# Nanobody variants against a Sphingomonadaceae glutaredoxin

Target, glutaredoxin from Sphingomonadaceae: MASAYRARGSAAAPIVIYGSRWCGITMMVRRHLDRAGIPYRFVDWEAHPEVRSELEWLAGGRLASPTIKLGGQVLVQPSMRELEWALARVGYR

Starting nanobody, numbered sequentially along the chain: QVQLVESGGGLVQAGGSLRLSCAASGFTGSINSMAWFRRAPGKEREFVAAIFWSGGRTYYADSVKGRFTISRDHAKNTVSLQMNSLRPEDTAVYYCAAIVILRATGGSFIFKLYWGQGTRVTVSA

Backbone model:
């Protein structure tokens, strides 16, 4: 049991979602976080071309929506199970 | 304990060169890639360059292409950043980062990102 599991916001690192606002997976992740009351920043890569090289590096040579920075972790196109696993590791659940 | 220790920062005049180095230690898993980021005063941290540990493929921010070169040394477990043709705009604290893969399934990945403490680079006009 994670003894470091804490109330939202007290020990949580910022969450940043990079991707396309029109991607179904990205929409599902954002909806899930919104329903859970978990704060995040969305970065639309079309509006921010300066992040392209970093995102290509993180996804292994392509742009992959979503790419999520979460509590010292980076998730590339995660399933909802993988998202929940990562959230638990940083104490959101 | 996992450590990333940067060195090589300092004061240099515009047009000059510096070489940064970052030594990695205490990693129990294989490093997938290493990178440099930087943070100028009052600005958000930005990506500079990255290199895959296996294969050596590299990535650069547009602002540094042609001037900066990232390289790695497997024997010393280090990554280096050769910075040439430095400009005042390159003034920042430079941070080393390392990625270790936690999970990879199909086309999805989860990484752990480790950070160094930073080394200051000041480029005077």
């Amino acid at each position: 049991m994670a003894s470091a599991y804490r109330a939202r916001g007290s020990a949580a690192a910022p969450i940043v979602i990079y991707g396309s606002r029109w991607c179904g997976i990205t929409m599902m992740v954002r909806r899930h976080l919104d329903r859970a009351g978990i704060p995040y920043r969305f970065v639309d890569w079309e509006a921010h071309p300066e992040v392209r090289s970093e995102l290509e590096w993180l996804a292994g040579g392509r742009l992959a929506s979503p790419t999520i920075k979460l509590g010292g972790q980076v998730l590339v196109q995660p399933s909802m199970r993988e998202l929940e696993w990562a959230l638990a590791r940083v104490g959101y659940r | 304990q996992v450590q990333l220790v940067e060195s090589g920062g300092g004061l240099v005049q515009a047009g000059g060169s510096l070489r940064l180095s970052c030594a990695a230690s205490g990693f129990t898993g294989s490093i997938n890639s290493m990178a440099w980021f930087r943070r100028a005063p009052g600005k958000e941290r930005e990506f500079v360059a990255a290199i895959f540990w296996s294969g050596g493929r590299t990535y650069y921010a547009d602002s540094v292409k042609g001037r900066f070169t990232i390289s790695r040394d497997h024997a010393k477990n280090t990554v280096s950043l050769q910075m040439n043709s430095l400009r005042p705009e390159d003034t920042a604290v430079y941070y080393c980062a390392a990625i270790v893969i936690l999970r990879a399934t199909g086309g999805s990945f989860i990484f752990k990102l480790y950070w160094g403490q930073g080394t200051r680079v000041t480029v005077s006009a």

All structures and effects described here are computed predictions, and binding has not been measured.

## 1. A35T/S108G

A35T/S108G is predicted to weaken binding greatly, so the start remains the incumbent. Originally, Ala35 in CDR1 rests against target Trp57, and Ser108 in CDR3 hydrogen-bonds to target Glu82. The variant cannot be placed reliably on the target. Threonine may crowd the tryptophan, and glycine removes a hydroxyl and may loosen the loop, but their effects cannot be separated.

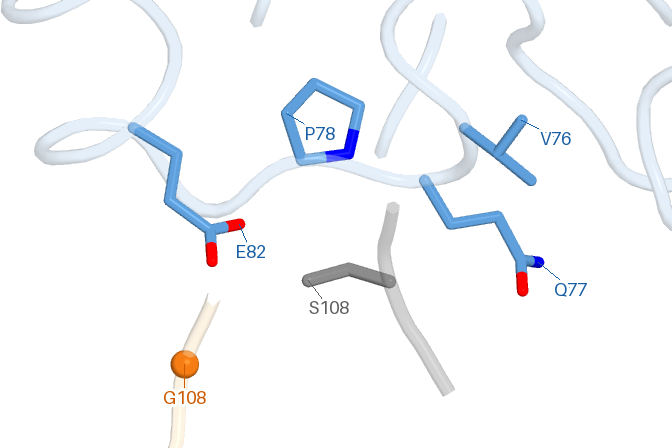
S108G laid onto the earlier pose, with the old side chain gray, the new residue orange and target Val76, Gln77, Pro78 and Glu82 blue. Dashes in these pictures mark polar contacts in a single prediction; some don't hold up in repeat predictions, and the text doesn't count them.

## 2. S33G

S33G leaves predicted binding about the same and is not kept. Ser33 in CDR1 hydrogen-bonds to and lies against target Trp57, which glycine only grazes. Binder Phe47 also loses contact with that ring, but a new bond to it from the backbone of binder Ile51 may compensate.

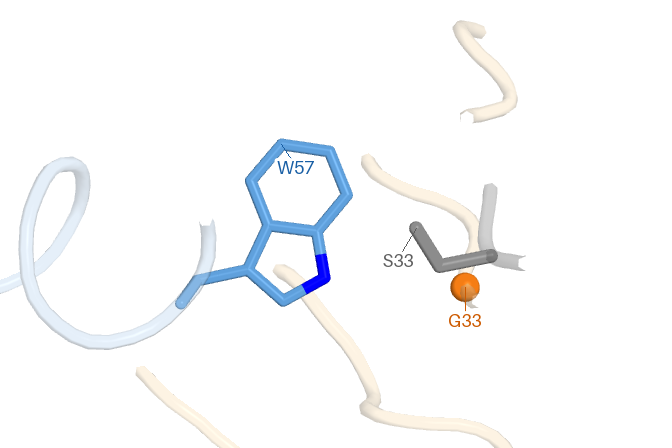
S33G beside target Trp57.

## 3. F111S

F111S is predicted to strengthen binding and becomes the incumbent. This CDR3 position gives up its packing against target Val74 but keeps their backbone hydrogen bond. Elsewhere, binder Arg57 bonds to the backbone of target Gly61, binder Tyr59 leaves that glycine, and binder Phe109 reaches target Ala59. The benefit may come from this resettling more than from serine itself.

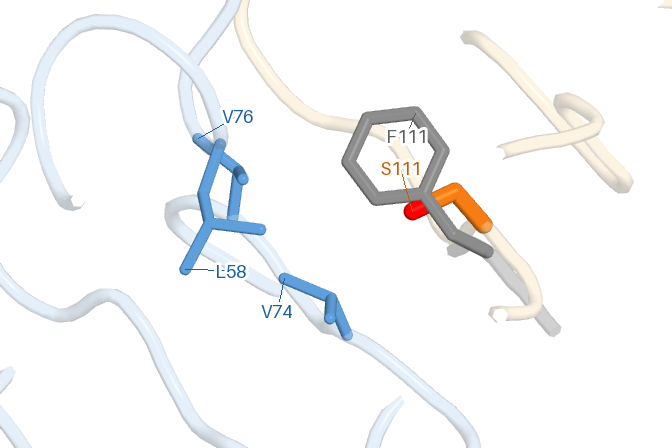
F111S with target Leu58, Val74 and Val76.

## 4. R103Y

With R103Y, predicted binding holds level and the incumbent stays. In CDR3, arginine lies against target Trp85, whereas tyrosine lies against target Glu82, apparently an even trade.

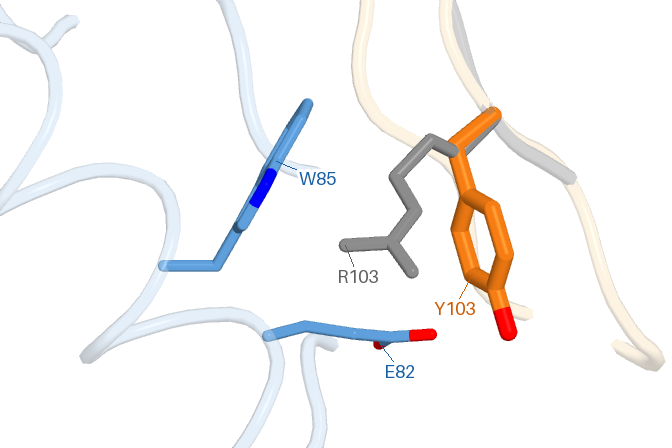
R103Y near target Glu82 and Trp85.

## 5. F52T/T105Y

The pair F52T/T105Y is predicted to weaken binding and is dropped. Phe52 in CDR2 covers target Trp57, Gly60 and Gly61, and Thr105 in CDR3 brushes target Glu82; neither replacement holds a contact. Binder Arg57 loses its bond to target Gly61, although binder Tyr59 returns there and the backbone of binder Gly107 bonds to target Arg62. Either swap could be responsible.

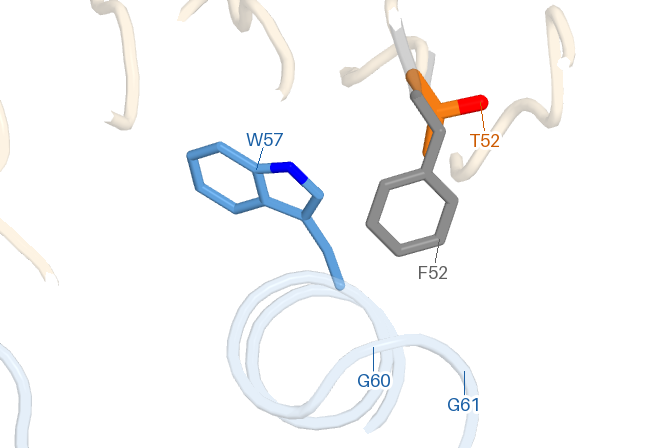
F52T with target Trp57, Gly60 and Gly61.

## 6. F52S/R103G

F52S/R103G makes little difference to predicted binding, and neither swap is retained. Both positions lose their contacts, including binder Arg103's with target Trp85. A salt bridge from binder Arg57 to target Glu56 and packing of binder Tyr59 against target Gly61 may offset this. The binder's Phe52 ring thus appears dispensable in some settings.

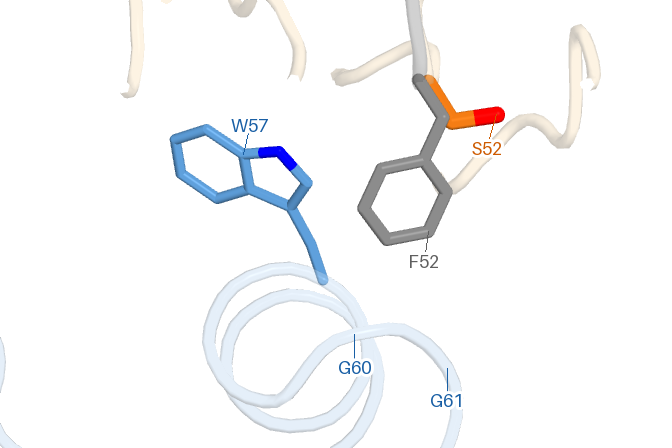
F52S near target Trp57, Gly60 and Gly61.

## 7. I99L/G107R

Together, I99L/G107R are predicted to strengthen binding, and both CDR3 swaps carry forward. Leucine, like isoleucine, sits against target Trp57. Where glycine skims target Val76 and Gln77, arginine bonds through its backbone to target Arg62. Binder Leu113 also reaches the tryptophan, while binder Arg57 loses its bond to target Gly61. A better-seated loop is a plausible explanation, though neither swap is isolated.

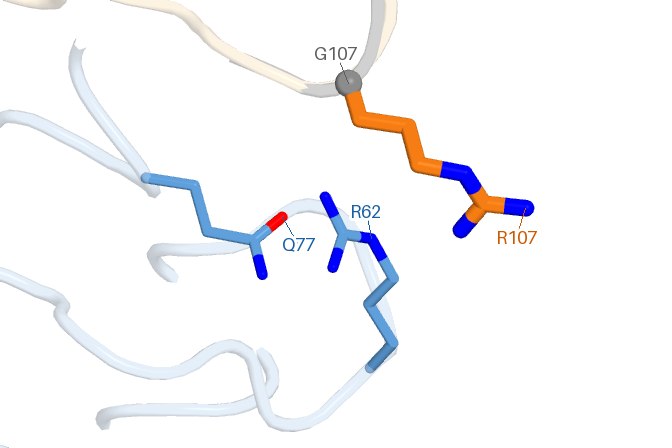
G107R with target Arg62 and Gln77.

## 8. R107K/L113F

Predicted binding is essentially unchanged by R107K/L113F, so the incumbent stands. Lysine loses the backbone bond to target Arg62. Phenylalanine keeps leucine's contacts with target Trp57, Val74 and Gly72 and adds target Leu58, while binder Arg57 regains its bond to target Gly61. These changes may cancel.

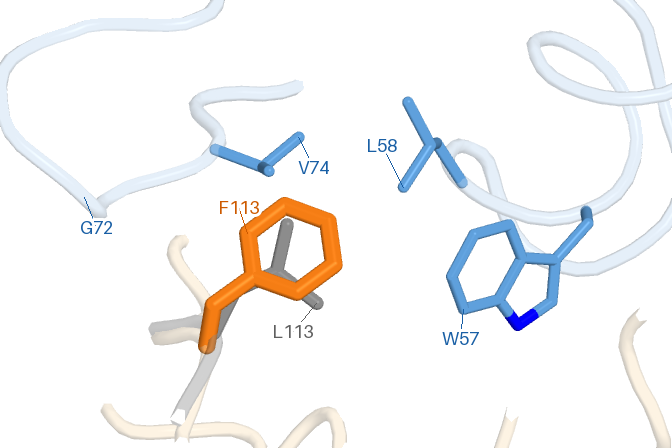
L113F among target Trp57, Leu58, Gly72 and Val74.

## 9. S33R/F52Y

S33R/F52Y is predicted to weaken binding and is set aside. Arginine replaces serine's bond to target Trp57 with bonds to the backbone of target Trp57 and Leu58. Tyrosine bonds to target Gly60 but loses phenylalanine's packing against target Trp57 and Gly61. Although binder Ala97 and Leu99 gain contacts, binder Tyr59 and Tyr60 let go of target Glu56 and Ser53, respectively. The added bulk may shift the nanobody on this helix.

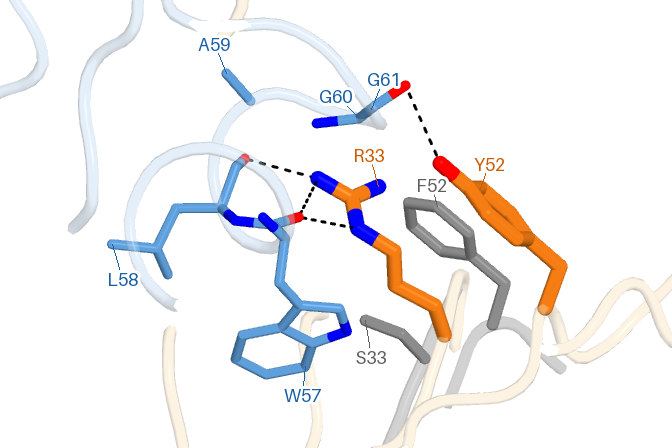
S33R/F52Y with the target stretch from Trp57 to Gly61.

## 10. F52R/K112L

F52R/K112L is predicted to be neutral, leaving the incumbent in place. Arginine fails to replace the ring's contacts with target Trp57, Gly60 and Gly61. In CDR3, leucine removes a positive charge near target Arg89 and meets target Gln73, which may balance that loss.

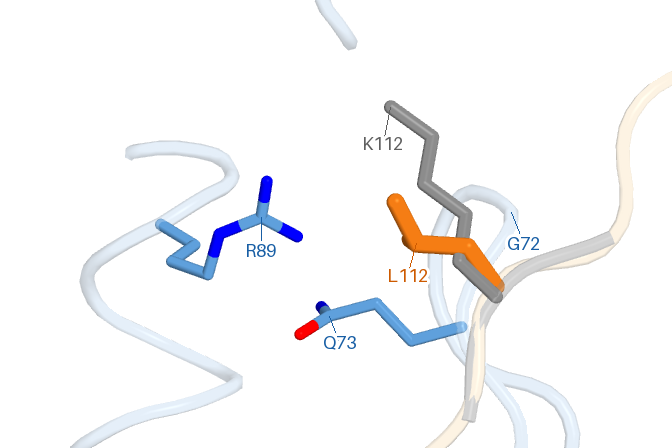
K112L with target Gly72, Gln73 and Arg89.

## 11. K112Y

Alone, K112Y has no clear effect on predicted binding and is not adopted. Tyrosine also removes the like charge near target Arg89, and it lies against target Gly72 and Gln73. That repulsion therefore seems to cost little.

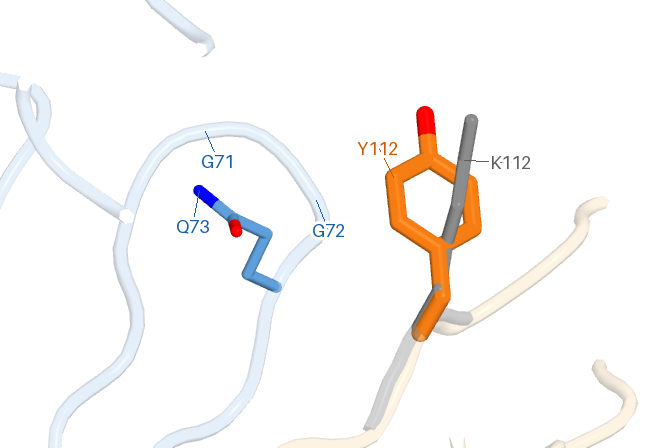
K112Y beside target Gly71, Gly72 and Gln73.

## 12. R107M/F109I

R107M/F109I is predicted to strengthen binding, giving a new incumbent. Both CDR3 positions keep their partners: methionine's backbone bonds to target Arg62, and isoleucine touches target Ala59 and Val76 while pairing with the latter's backbone. Elsewhere, binder Leu99 reaches target Leu58 and binder Arg103 forms a salt bridge with target Glu82, while binder Phe52 and Ile110 lose target Gly61 and Trp85, respectively. The gain may be indirect and cannot be assigned to one swap.

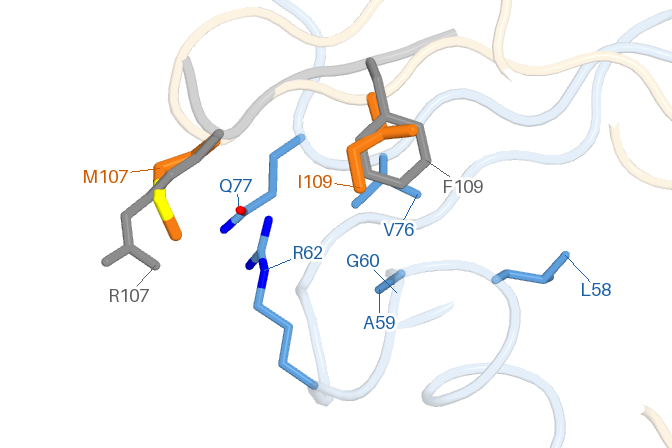
R107M/F109I with target Ala59, Arg62, Val76 and Gln77.

## 13. I109L

I109L matches the incumbent in predicted binding, and isoleucine stays. Leucine preserves the contacts with target Ala59 and Val76, although binder Leu99 slips off target Leu58. This nonpolar patch seems to accept either isomer.

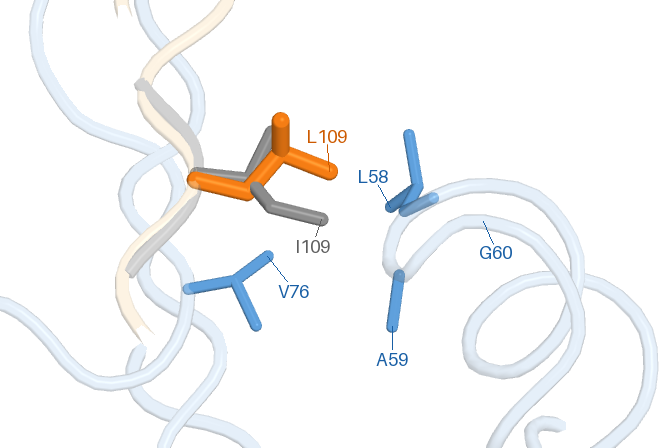
I109L near target Leu58, Ala59, Gly60 and Val76.

## 14. M107E

Little change in binding is predicted for M107E, which is not carried forward. Glutamate keeps the backbone bond to target Arg62 and adds a salt bridge with it. The attraction may only repay the cost of stripping water from the charges.

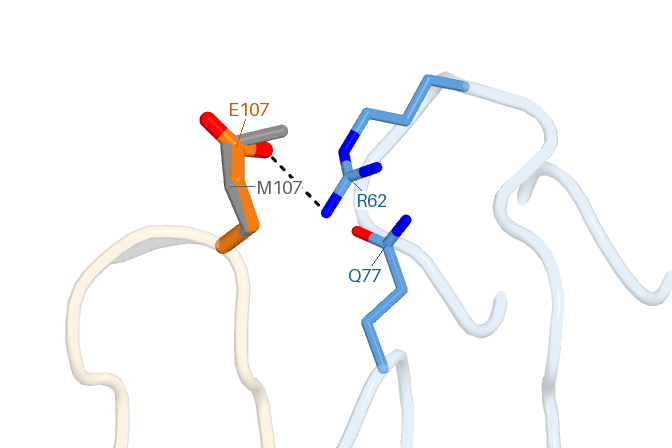
M107E with target Arg62 and Gln77.

## 15. N32D/F52Y

N32D/F52Y leaves predicted binding level, and the incumbent holds. Neither residue at CDR1 position 32 engages the target steadily. Tyrosine retains the packing against target Trp57 and Gly60 and bonds to both backbones. Its tolerance here suggests that S33R contributes to the loss in variant 9, though the backgrounds differ.

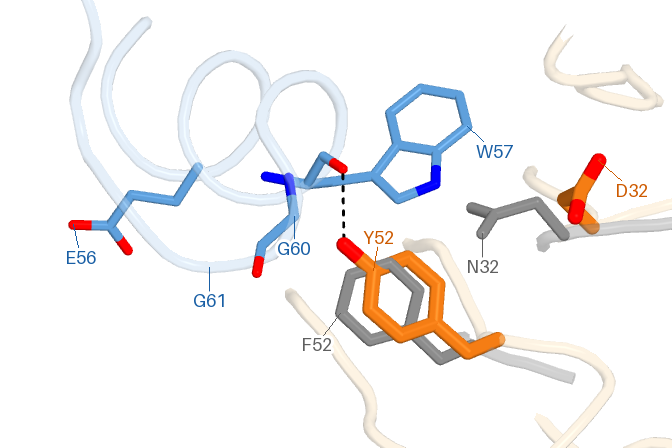
N32D/F52Y with target Glu56, Trp57, Gly60 and Gly61.

## 16. F52R/S111Y

For F52R/S111Y, predicted binding is about equal, and neither swap is kept. Arginine trades ring packing for a bond to the backbone of target Trp57. Tyrosine preserves the backbone pairing with target Val74, bonds to target Leu58, and rests against both and target Val76. Binder Ile109 and Leu113 lose target Ala59 and Trp57, respectively. Since a ring fits here, size alone seems not to explain variant 3.

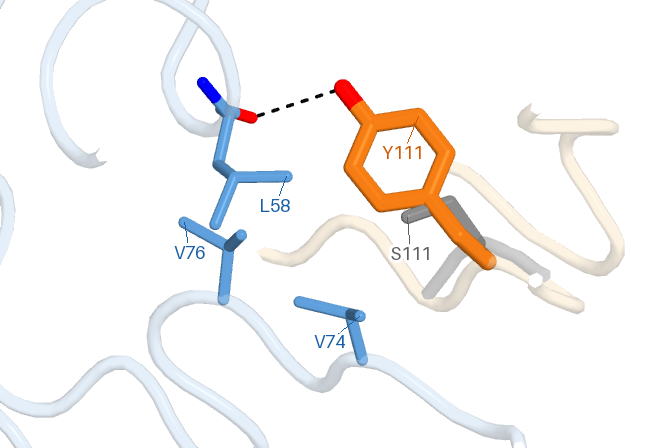
S111Y among target Leu58, Val74 and Val76.

## 17. M107R/K112L

M107R/K112L is predicted neither to strengthen nor to weaken binding appreciably, so the incumbent remains. Arginine keeps the backbone bond to target Arg62 and adds contact with target Gln77. Leucine settles against target Gln73, which lysine only brushes. These added contacts appear to matter little.

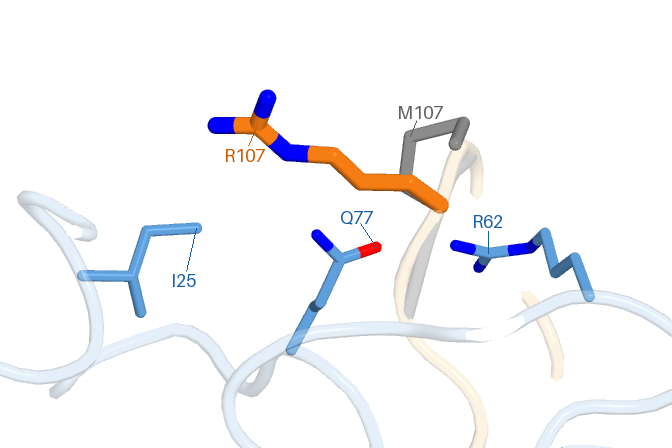
M107R with target Ile25, Arg62 and Gln77.

## The best design and what the target favors

Variant 12 is the best overall, carrying I99L/G107M/F109I/F111S, and is predicted to bind far more strongly than the start.

Final sequence: QVQLVESGGGLVQAGGSLRLSCAASGFTGSINSMAWFRRAPGKEREFVAAIFWSGGRTYYADSVKGRFTISRDHAKNTVSLQMNSLRPEDTAVYYCAALVILRATGMSIISKLYWGQGTRVTVSA

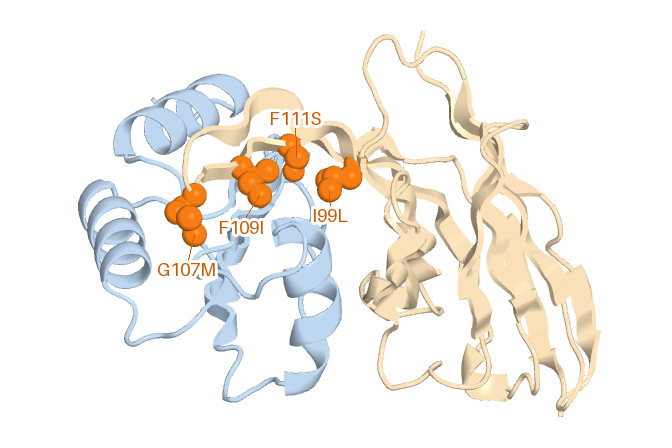
The final complex, with the target pale blue, the binder pale orange and the side chains that differ from the start as orange spheres.

The predictions favor a largely nonpolar cradle for target Trp57, built from the binder's small Ser33, Ala35 and Ala50, aromatic Phe37, Phe47, Phe52 and Tyr59, and aliphatic Leu99 and Leu113. They also favor backbone pairing of binder positions 109, 111 and 113 with target Val76, Val74 and Gly72. Isoleucine or leucine suits 109, and serine suffices at 111.

Around this core, binder Arg103 and Ser108 engage target Glu82, and binder Glu44 pairs with target Arg41. Binder position 107 holds target Arg62 through its backbone and accepts methionine, glutamate or arginine.

The combinations to avoid are A35T/S108G above all, then S33R/F52Y and F52T/T105Y, each of which alters a residue facing target Trp57. Extra peripheral contacts, as at binder position 112, bring little predicted benefit, so the priority is to preserve the tryptophan cradle and the CDR3 backbone pairing.